# Designing a minibinder for a thioesterase domain

The target was a thioesterase domain-containing protein from a BD1-7 clade bacterium.

Target sequence: MSKWKQALDAAVSGAVQAHLMPPHIQYLSLPPISSWKDNTITIDWQATEDIYQGGGMVFGGYLSALADYAAGTAMLTCIEDDQHFATRNLEMTFKRPVKAGLVTIIAEVIPSEAQEFDVEVQFLNADNNLCAVCHVRQTLISLTRDIA

Starting binder: HHHDDDDERERRIVRVVRKVASEEQKELIKEFRKNHGDDDDDDVQFNLPMLWVYLIVVALENADDDDVDDDDLEKLLKSALQ

Here is the predicted structure of the unmutated complex.
């Protein structure tokens, strides 16, 4: 099992307490992943009014942060131990308002040729209606250490 | 209380994980530049949150050893990245 899949299992199981998580996860209160399989992660996110914009819906910039987080996490389901990635592009499309309640976030890696991958992140409300979609383009980086 | 010792251990773990993760990011930037040169149209963001989570897990698996100092933990974490 790759070190990346070990980290995914730890994240799902809650093995790392919130105060030990990376600073951006703590500061933004990013939700833990709920489950994963090859090429896919799911986050069952309980949205609250704490992040509403003044018009009574979740701030779109916060949805974009969730999409970035979900897409990067989904890459770990399919990369090797010596691989990392860089995010090249994030394109968000808003279709319906997101309000407080259950939001299911599904990030699916769409394999492509060479070193480029696309991740599609969908935001589904409690009625299973699509509220937002983000397309995230990732570039693989293989880290080779010089060992004599 | 063990709580005071646990707080210091956790602060050490986070301190060393941050250092190791930061050094890994610097290596990734170097590797990216080797492969892409001076392509001035490409903007990239490195997304390493789960590297941090992995390193925390490795460190916690050694958390019951009160004699582990920063240098020992750093060696352990760097070995785990290989």
């Amino acid at each position: 099992m790759s070190k990346w899949k070990q980290a995914l299992d730890a994240a799902v199981s809650g093995a790392v307490q919130a105060h030990l998580m990376p600073p951006h996860i703590q500061y933004l209160s990013l939700p833990p992943i709920s489950s994963w399989k090859d090429n896919t992660i799911t986050i069952d996110w309980q949205a609250t009014e704490d992040i509403y914009q003044g018009g009574g819906m979740v701030f779109g910039g916060y949805l974009s942060a969730l999409a970035d987080y979900a897409a990067g996490t989904a890459m770990l389901t399919c990369i090797e131990d010596d691989q990392h990635f860089a995010t090249r592009n994030l394109e968000m499309t808003f279709k319906r308002p997101v309000k407080a309640g259950l939001v299911t976030i599904i990030a699916e890696v769409i394999p492509s040729e060479a070193q480029e991958f696309d991740v599609e992140v969908q935001f589904l409300n409690a009625d299973n209606n699509l509220c937002a979609v983000c397309h995230v383009r990732q570039t693989l980086i293989s880290l080779t250490r010089d060992i004599a | 209380h063990h709580h005071d010792d646990d707080d210091e251990r956790e602060r050490r773990i986070v301190r060393v994980v941050r250092k190791v993760a930061s050094e890994e990011q610097k290596e990734l930037i170097k590797e990216f530049r080797k492969n892409h040169g001076d392509d001035d149209d490409d903007d990239v963001q490195f997304n390493l949150p789960m590297l941090w989570v992995y390193l925390i897990v490795v460190a916690l698996e050694n958390a019951d050893d009160d004699d582990v100092d920063d240098d020992d933990l750093e060696k352990l974490l760097k070995s785990a990245l290989q």

The structures and binding effects described here, however plausible, were computed rather than measured.

## 1. Asn35→Gln and Pro49→Asp

In the binder, Asn35 of helix 1 had no lasting contact, while Pro49 of helix 2 rested against the target's His24. When both changes were modeled, the complex was stabilized, and this candidate became the parent. Gln35 reached the target's Ile141, while Asp49 met its Pro22 and hydrogen-bonded to His24, which proline cannot do. Either change could have been responsible.

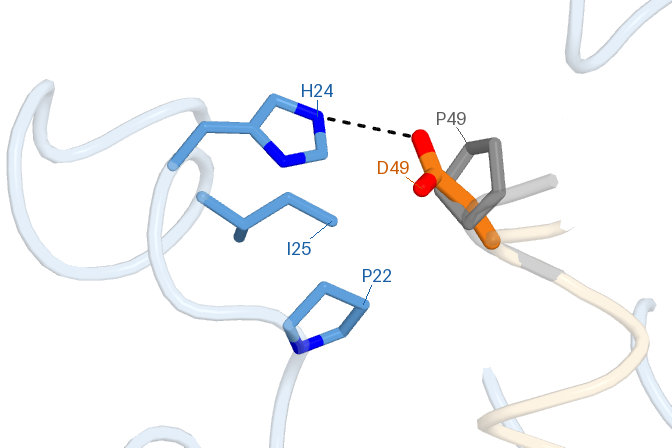
Pro49→Asp near Pro22, His24 and Ile25, with the old side chain gray, the new one orange and target residues blue. Only one of the repeated predictions is pictured each time, with dashes for its possible hydrogen bonds; some don't hold up in repeat predictions, and the text doesn't count them.

## 2. Phe46→Pro

The binder's loop residue Phe46 lay across the target's His84, Phe85, Ala86 and Ile141. The candidate was predicted to come out level with the parent, which stayed. Proline touched only Ile141, but its rigidity may have offset the lost surface.

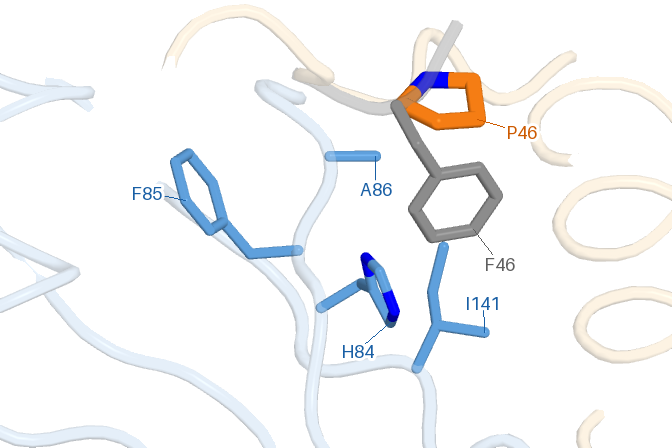
Phe46→Pro beside the target's His84, Phe85, Ala86 and Ile141.

## 3. Glu24→Asp

Glu24, in the binder's first helix, formed a salt bridge with the target's Arg145. With aspartate there, the parent was expected to remain the better binder. The bridge survived, but several contacts shifted elsewhere, perhaps because the shorter side chain required a less comfortable fit.

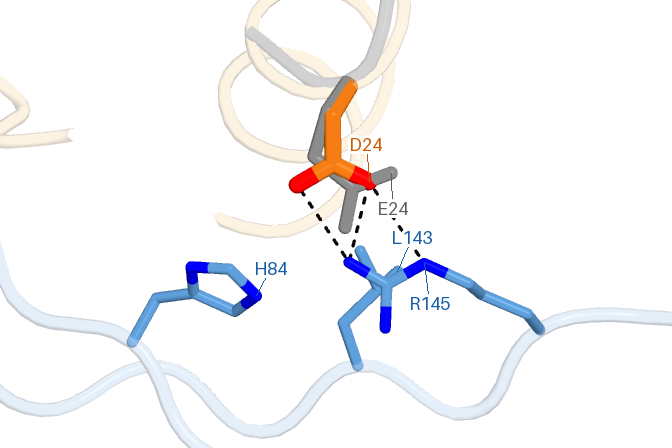
Glu24→Asp beside the target's His84, Leu143 and Arg145.

## 4. Met50→Leu

The binder's Met50, in helix 2, nestled among the target's Trp4, Ala7 and Leu76. Modeling leucine there destabilized the complex, so the parent stayed. Leucine traded Trp4 for the target's Leu8. Methionine's flexible, unbranched chain probably suited this hydrophobic patch better.

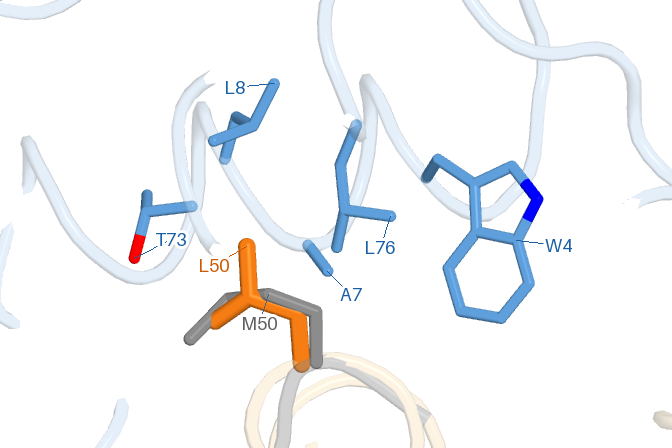
Met50→Leu among the target's Trp4, Ala7, Leu8, Thr73 and Leu76.

## 5. Asn47→Ser and Asp49→Met

The binder's loop residue Asn47 touched the target's Phe85 and shared a backbone hydrogen bond with it, while Asp49 bonded to the target's His24. This candidate was predicted to fall behind the parent and was dropped. Ser47 still touched Phe85, and Met49 reached the target's His24, Tyr69 and Thr73, but both hydrogen bonds vanished. The added nonpolar contact apparently could not compensate.

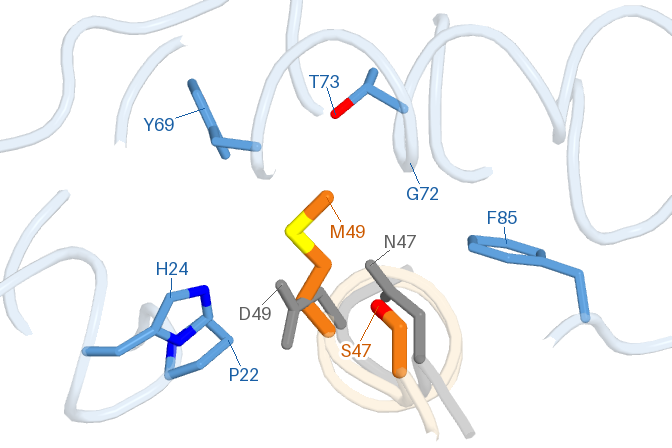
Asp49→Met and Asn47→Ser near the target's Pro22, His24, Tyr69, Gly72, Thr73 and Phe85.

## 6. Leu51→Val

Leu51, in the binder's second helix, leaned on the target's Trp4. With valine, the candidate was expected to outperform the parent, and it became the new parent. Val51 kept the Trp4 contact. The binder's Gln35 and Gln45 gained hydrogen bonds to the target backbone at Ser142 and Thr87, while its Asn47 lost the bond to Phe85. The smaller side chain may have let the binder settle more closely, though the same shifts had appeared in weaker candidates.

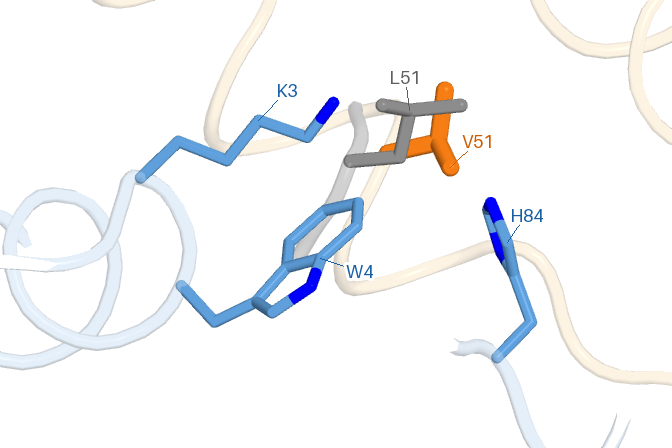
Leu51→Val beside the target's Lys3, Trp4 and His84.

## 7. Glu10→Asp and Asp42→Ala

The binder's Glu10, in helix 1, hydrogen-bonded to the target's His19 and touched Leu20; its loop residue Asp42 had no persistent partner. When the pair was modeled, the complex was essentially unaffected, and the parent stayed. Asp10 preserved those contacts, suggesting that either acid could serve, and Ala42 merely grazed the target's Arg88.

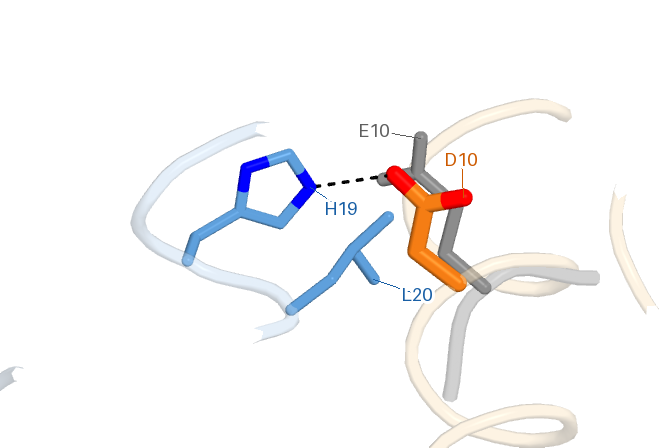
Glu10→Asp beside the target's His19 and Leu20.

## 8. Glu27→Leu and His36→Tyr

In the binder's first helix, Glu27 lay against the target's Leu143, and His36 hydrogen-bonded to its Arg88. The candidate was predicted to finish about level with the parent and was not kept. Leu27 only brushed the target. Tyr36 exchanged Arg88 for hydrogen bonds to the target's Thr139 and Leu140 backbone, so gains and losses may have canceled.

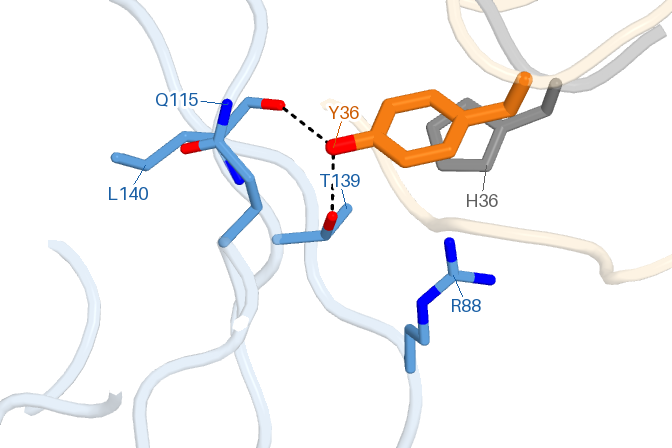
His36→Tyr near the target's Arg88, Gln115, Thr139 and Leu140.

## 9. Asp42→Ala and Phe46→Gly

In the binder's loop, Asp42 was unengaged, while Phe46 covered the target's Ala86 and Ile141. The parent was expected to remain by far the better binder. Ala42 found no partner, and Gly46 only skimmed the target's Phe85. Since Ala42 had been tolerated in candidate 7, glycine was the likelier cause: unlike proline, it gave up Ile141 and probably loosened the loop.

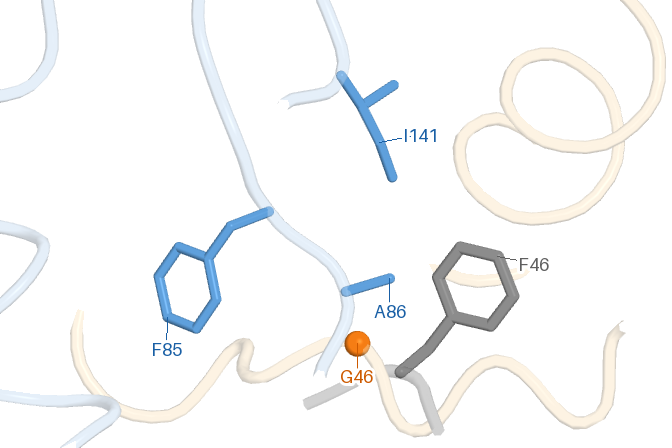
Phe46→Gly beside the target's Phe85, Ala86 and Ile141.

## 10. Asn47→Thr and Asp64→Asn

Neither of these binder loop residues had regular contact with the target in the parent. Modeling both changes greatly destabilized the complex, and they were discarded. Thr47 touched the target's Phe85 and Asn64 stayed unengaged, but the binder's Glu24 and Met50 both lost the target's His84. Threonine's branching may have distorted the approach to helix 2, though the pairing left the cause open.

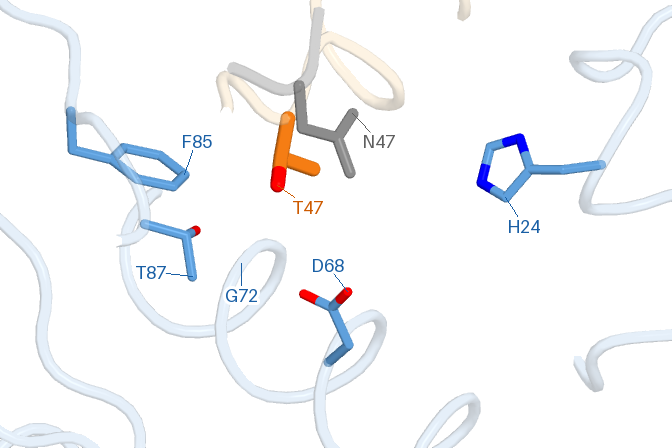
Asn47→Thr near the target's His24, Asp68, Gly72, Phe85 and Thr87.

## 11. Val44→Thr

The binder's loop residue Val44 sat against a target strand at Ala86, Thr87 and Arg88. This candidate was predicted to trail far behind the parent, which stayed. Of those contacts, threonine kept only Ala86. The two residues have nearly the same shape, so replacing a methyl with a hydroxyl probably put a polar group where a nonpolar one fitted.

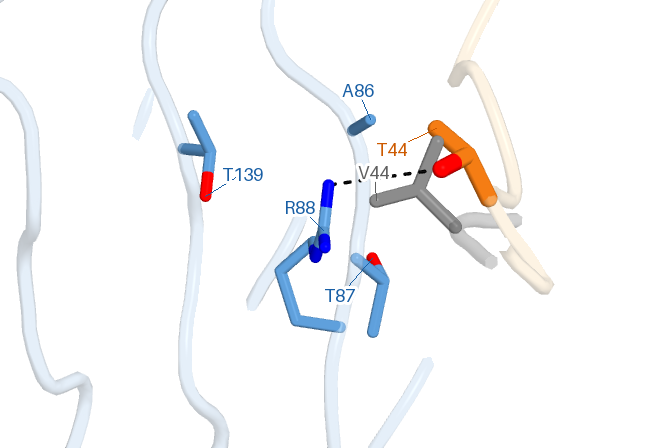
Val44→Thr beside the target's Ala86, Thr87, Arg88 and Thr139.

## 12. Asp42→Ala and Asn47→Thr

Both binder loop positions lacked stable target contacts in the parent. With these changes, the parent was expected to stay much the stronger binder. Ala42 remained free, Thr47 made only glancing contacts, and the binder's Glu24 again lost its bond to the target's His84. A second large drop with Thr47 made it the main suspect.

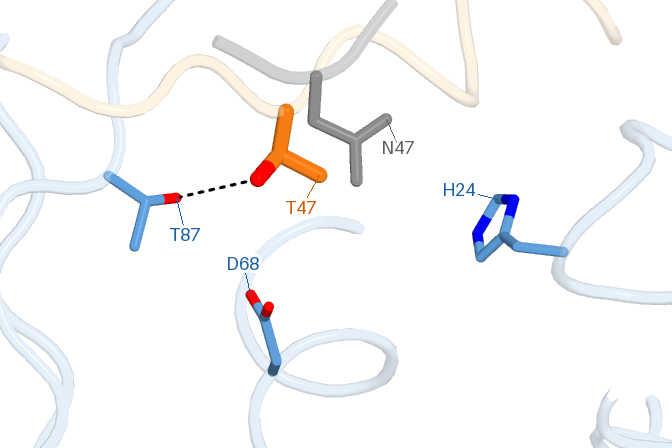
Asn47→Thr near the target's His24, Asp68 and Thr87.

## 13. His36→Tyr

The binder's His36, hydrogen-bonded to the target's Arg88, was here changed alone. The modeled complex was destabilized, and the parent stayed. Tyr36 lay against the target's Thr139 and Ile141 and bonded to the Leu140 backbone, apparently a poor exchange for Arg88. In candidate 8, Leu27 or the extra bond to Thr139 may have masked this cost.

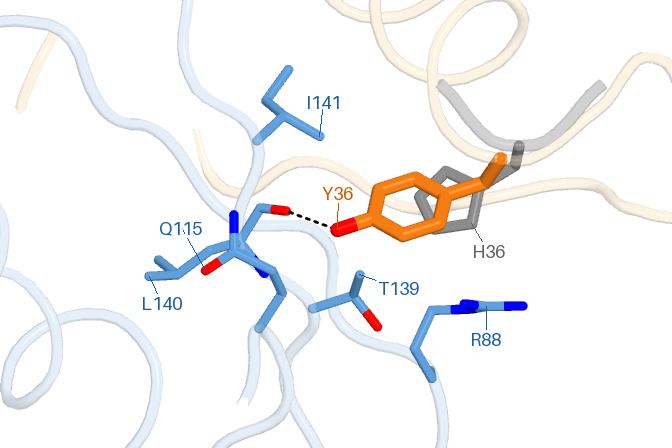
His36→Tyr near the target's Arg88, Gln115, Thr139, Leu140 and Ile141.

## 14. Glu10→Asp and Asn47→Thr

The binder's Glu10 engaged the target's His19 and Leu20, while its Asn47 had no settled partner. The candidate was predicted to land far behind the parent and was set aside. Asp10 kept its contacts and Thr47 touched the target's Phe85, but the binder's Met50 lost the target's Trp4 and Ile79. Although never tried alone, Thr47 had now fared badly in three different pairings, plausibly by disturbing the loop's shape.

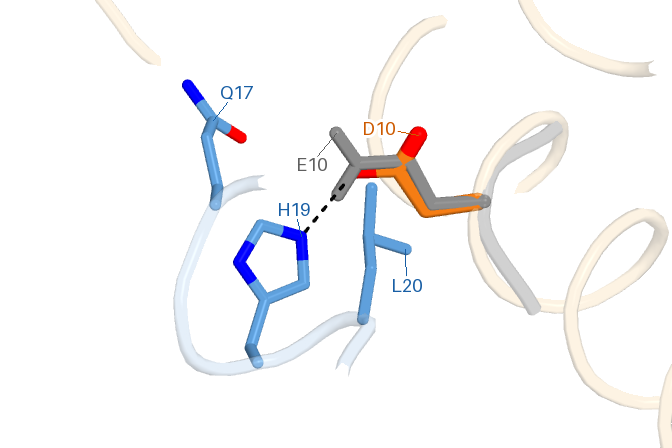
Glu10→Asp near the target's Gln17, His19 and Leu20.

## 15. Asp49→Asn and Asp69→Ser

The binder's Asp49 touched the target's Pro22 and His24, hydrogen-bonding to the latter; its loop residue Asp69 made no lasting contact. The parent was expected to remain the better binder. Asn49 kept the bond but lost the packing, Ser69 stayed unengaged, and the binder's Met50 lost several contacts. Negative charge at position 49 may have mattered, but both changes removed an acid.

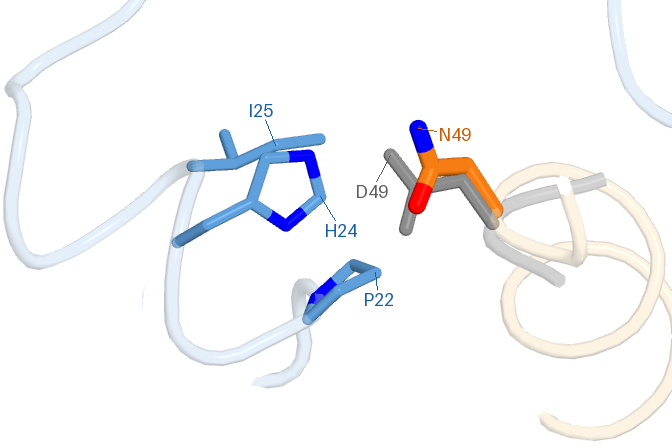
Asp49→Asn beside the target's Pro22, His24 and Ile25.

## 16. Gln35→Leu and Tyr54→Trp

The binder's Gln35 hydrogen-bonded to the target's Ser142 backbone, and its Tyr54, in helix 2, rested on the target's Lys3. Modeling both changes left the complex about as stable, so the parent stayed. Leu35 lost contact, while Trp54 kept Lys3 and also reached the target's Gln6. The larger ring may have made up for the missing bond.

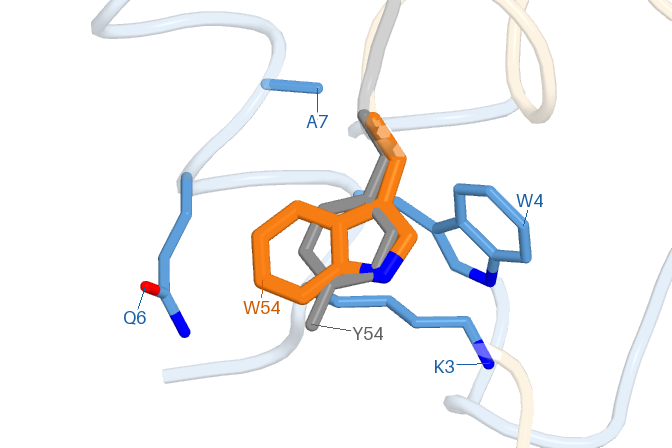
Tyr54→Trp beside the target's Lys3, Trp4, Gln6 and Ala7.

## What this target wants

The best design was candidate 6, carrying Asn35→Gln, Pro49→Asp and Leu51→Val. It was predicted to bind far better than the starting design, with a confidently modeled interface.

Final binder: HHHDDDDERERRIVRVVRKVASEEQKELIKEFRKQHGDDDDDDVQFNLDMVWVYLIVVALENADDDDVDDDDLEKLLKSALQ

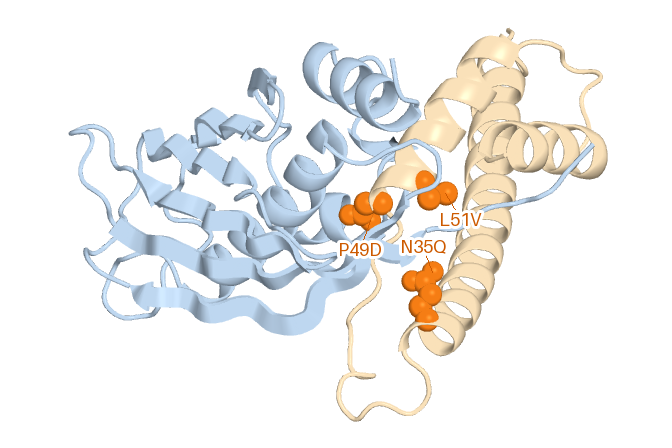
The final complex, with the target pale blue, the binder pale orange and the changed side chains as orange spheres.

In the binder's second helix, the predictions favored flexible Met50 and compact Val51 against the target's Trp4, with Asp49 bonding to its His24. The binder's Trp52, Val53, Ile56 and Leu60, never varied, supplied hydrophobic contacts around the target's Leu20 and Met21.

In the binder's loop, they favored nonpolar Val44, asparagine at 47, and a residue at 46, phenylalanine or proline, that reached the target's Ile141. In helix 1, they favored an acid at 10 for the target's His19, the longer glutamate at 24 for its Arg145, and histidine at 36 for its Arg88.

The predictions argued most strongly against threonine at binder position 44 and, on evidence from paired changes, glycine at 46 and threonine at 47. Keeping a charge or shape was not always enough, as Glu24→Asp and Val44→Thr showed.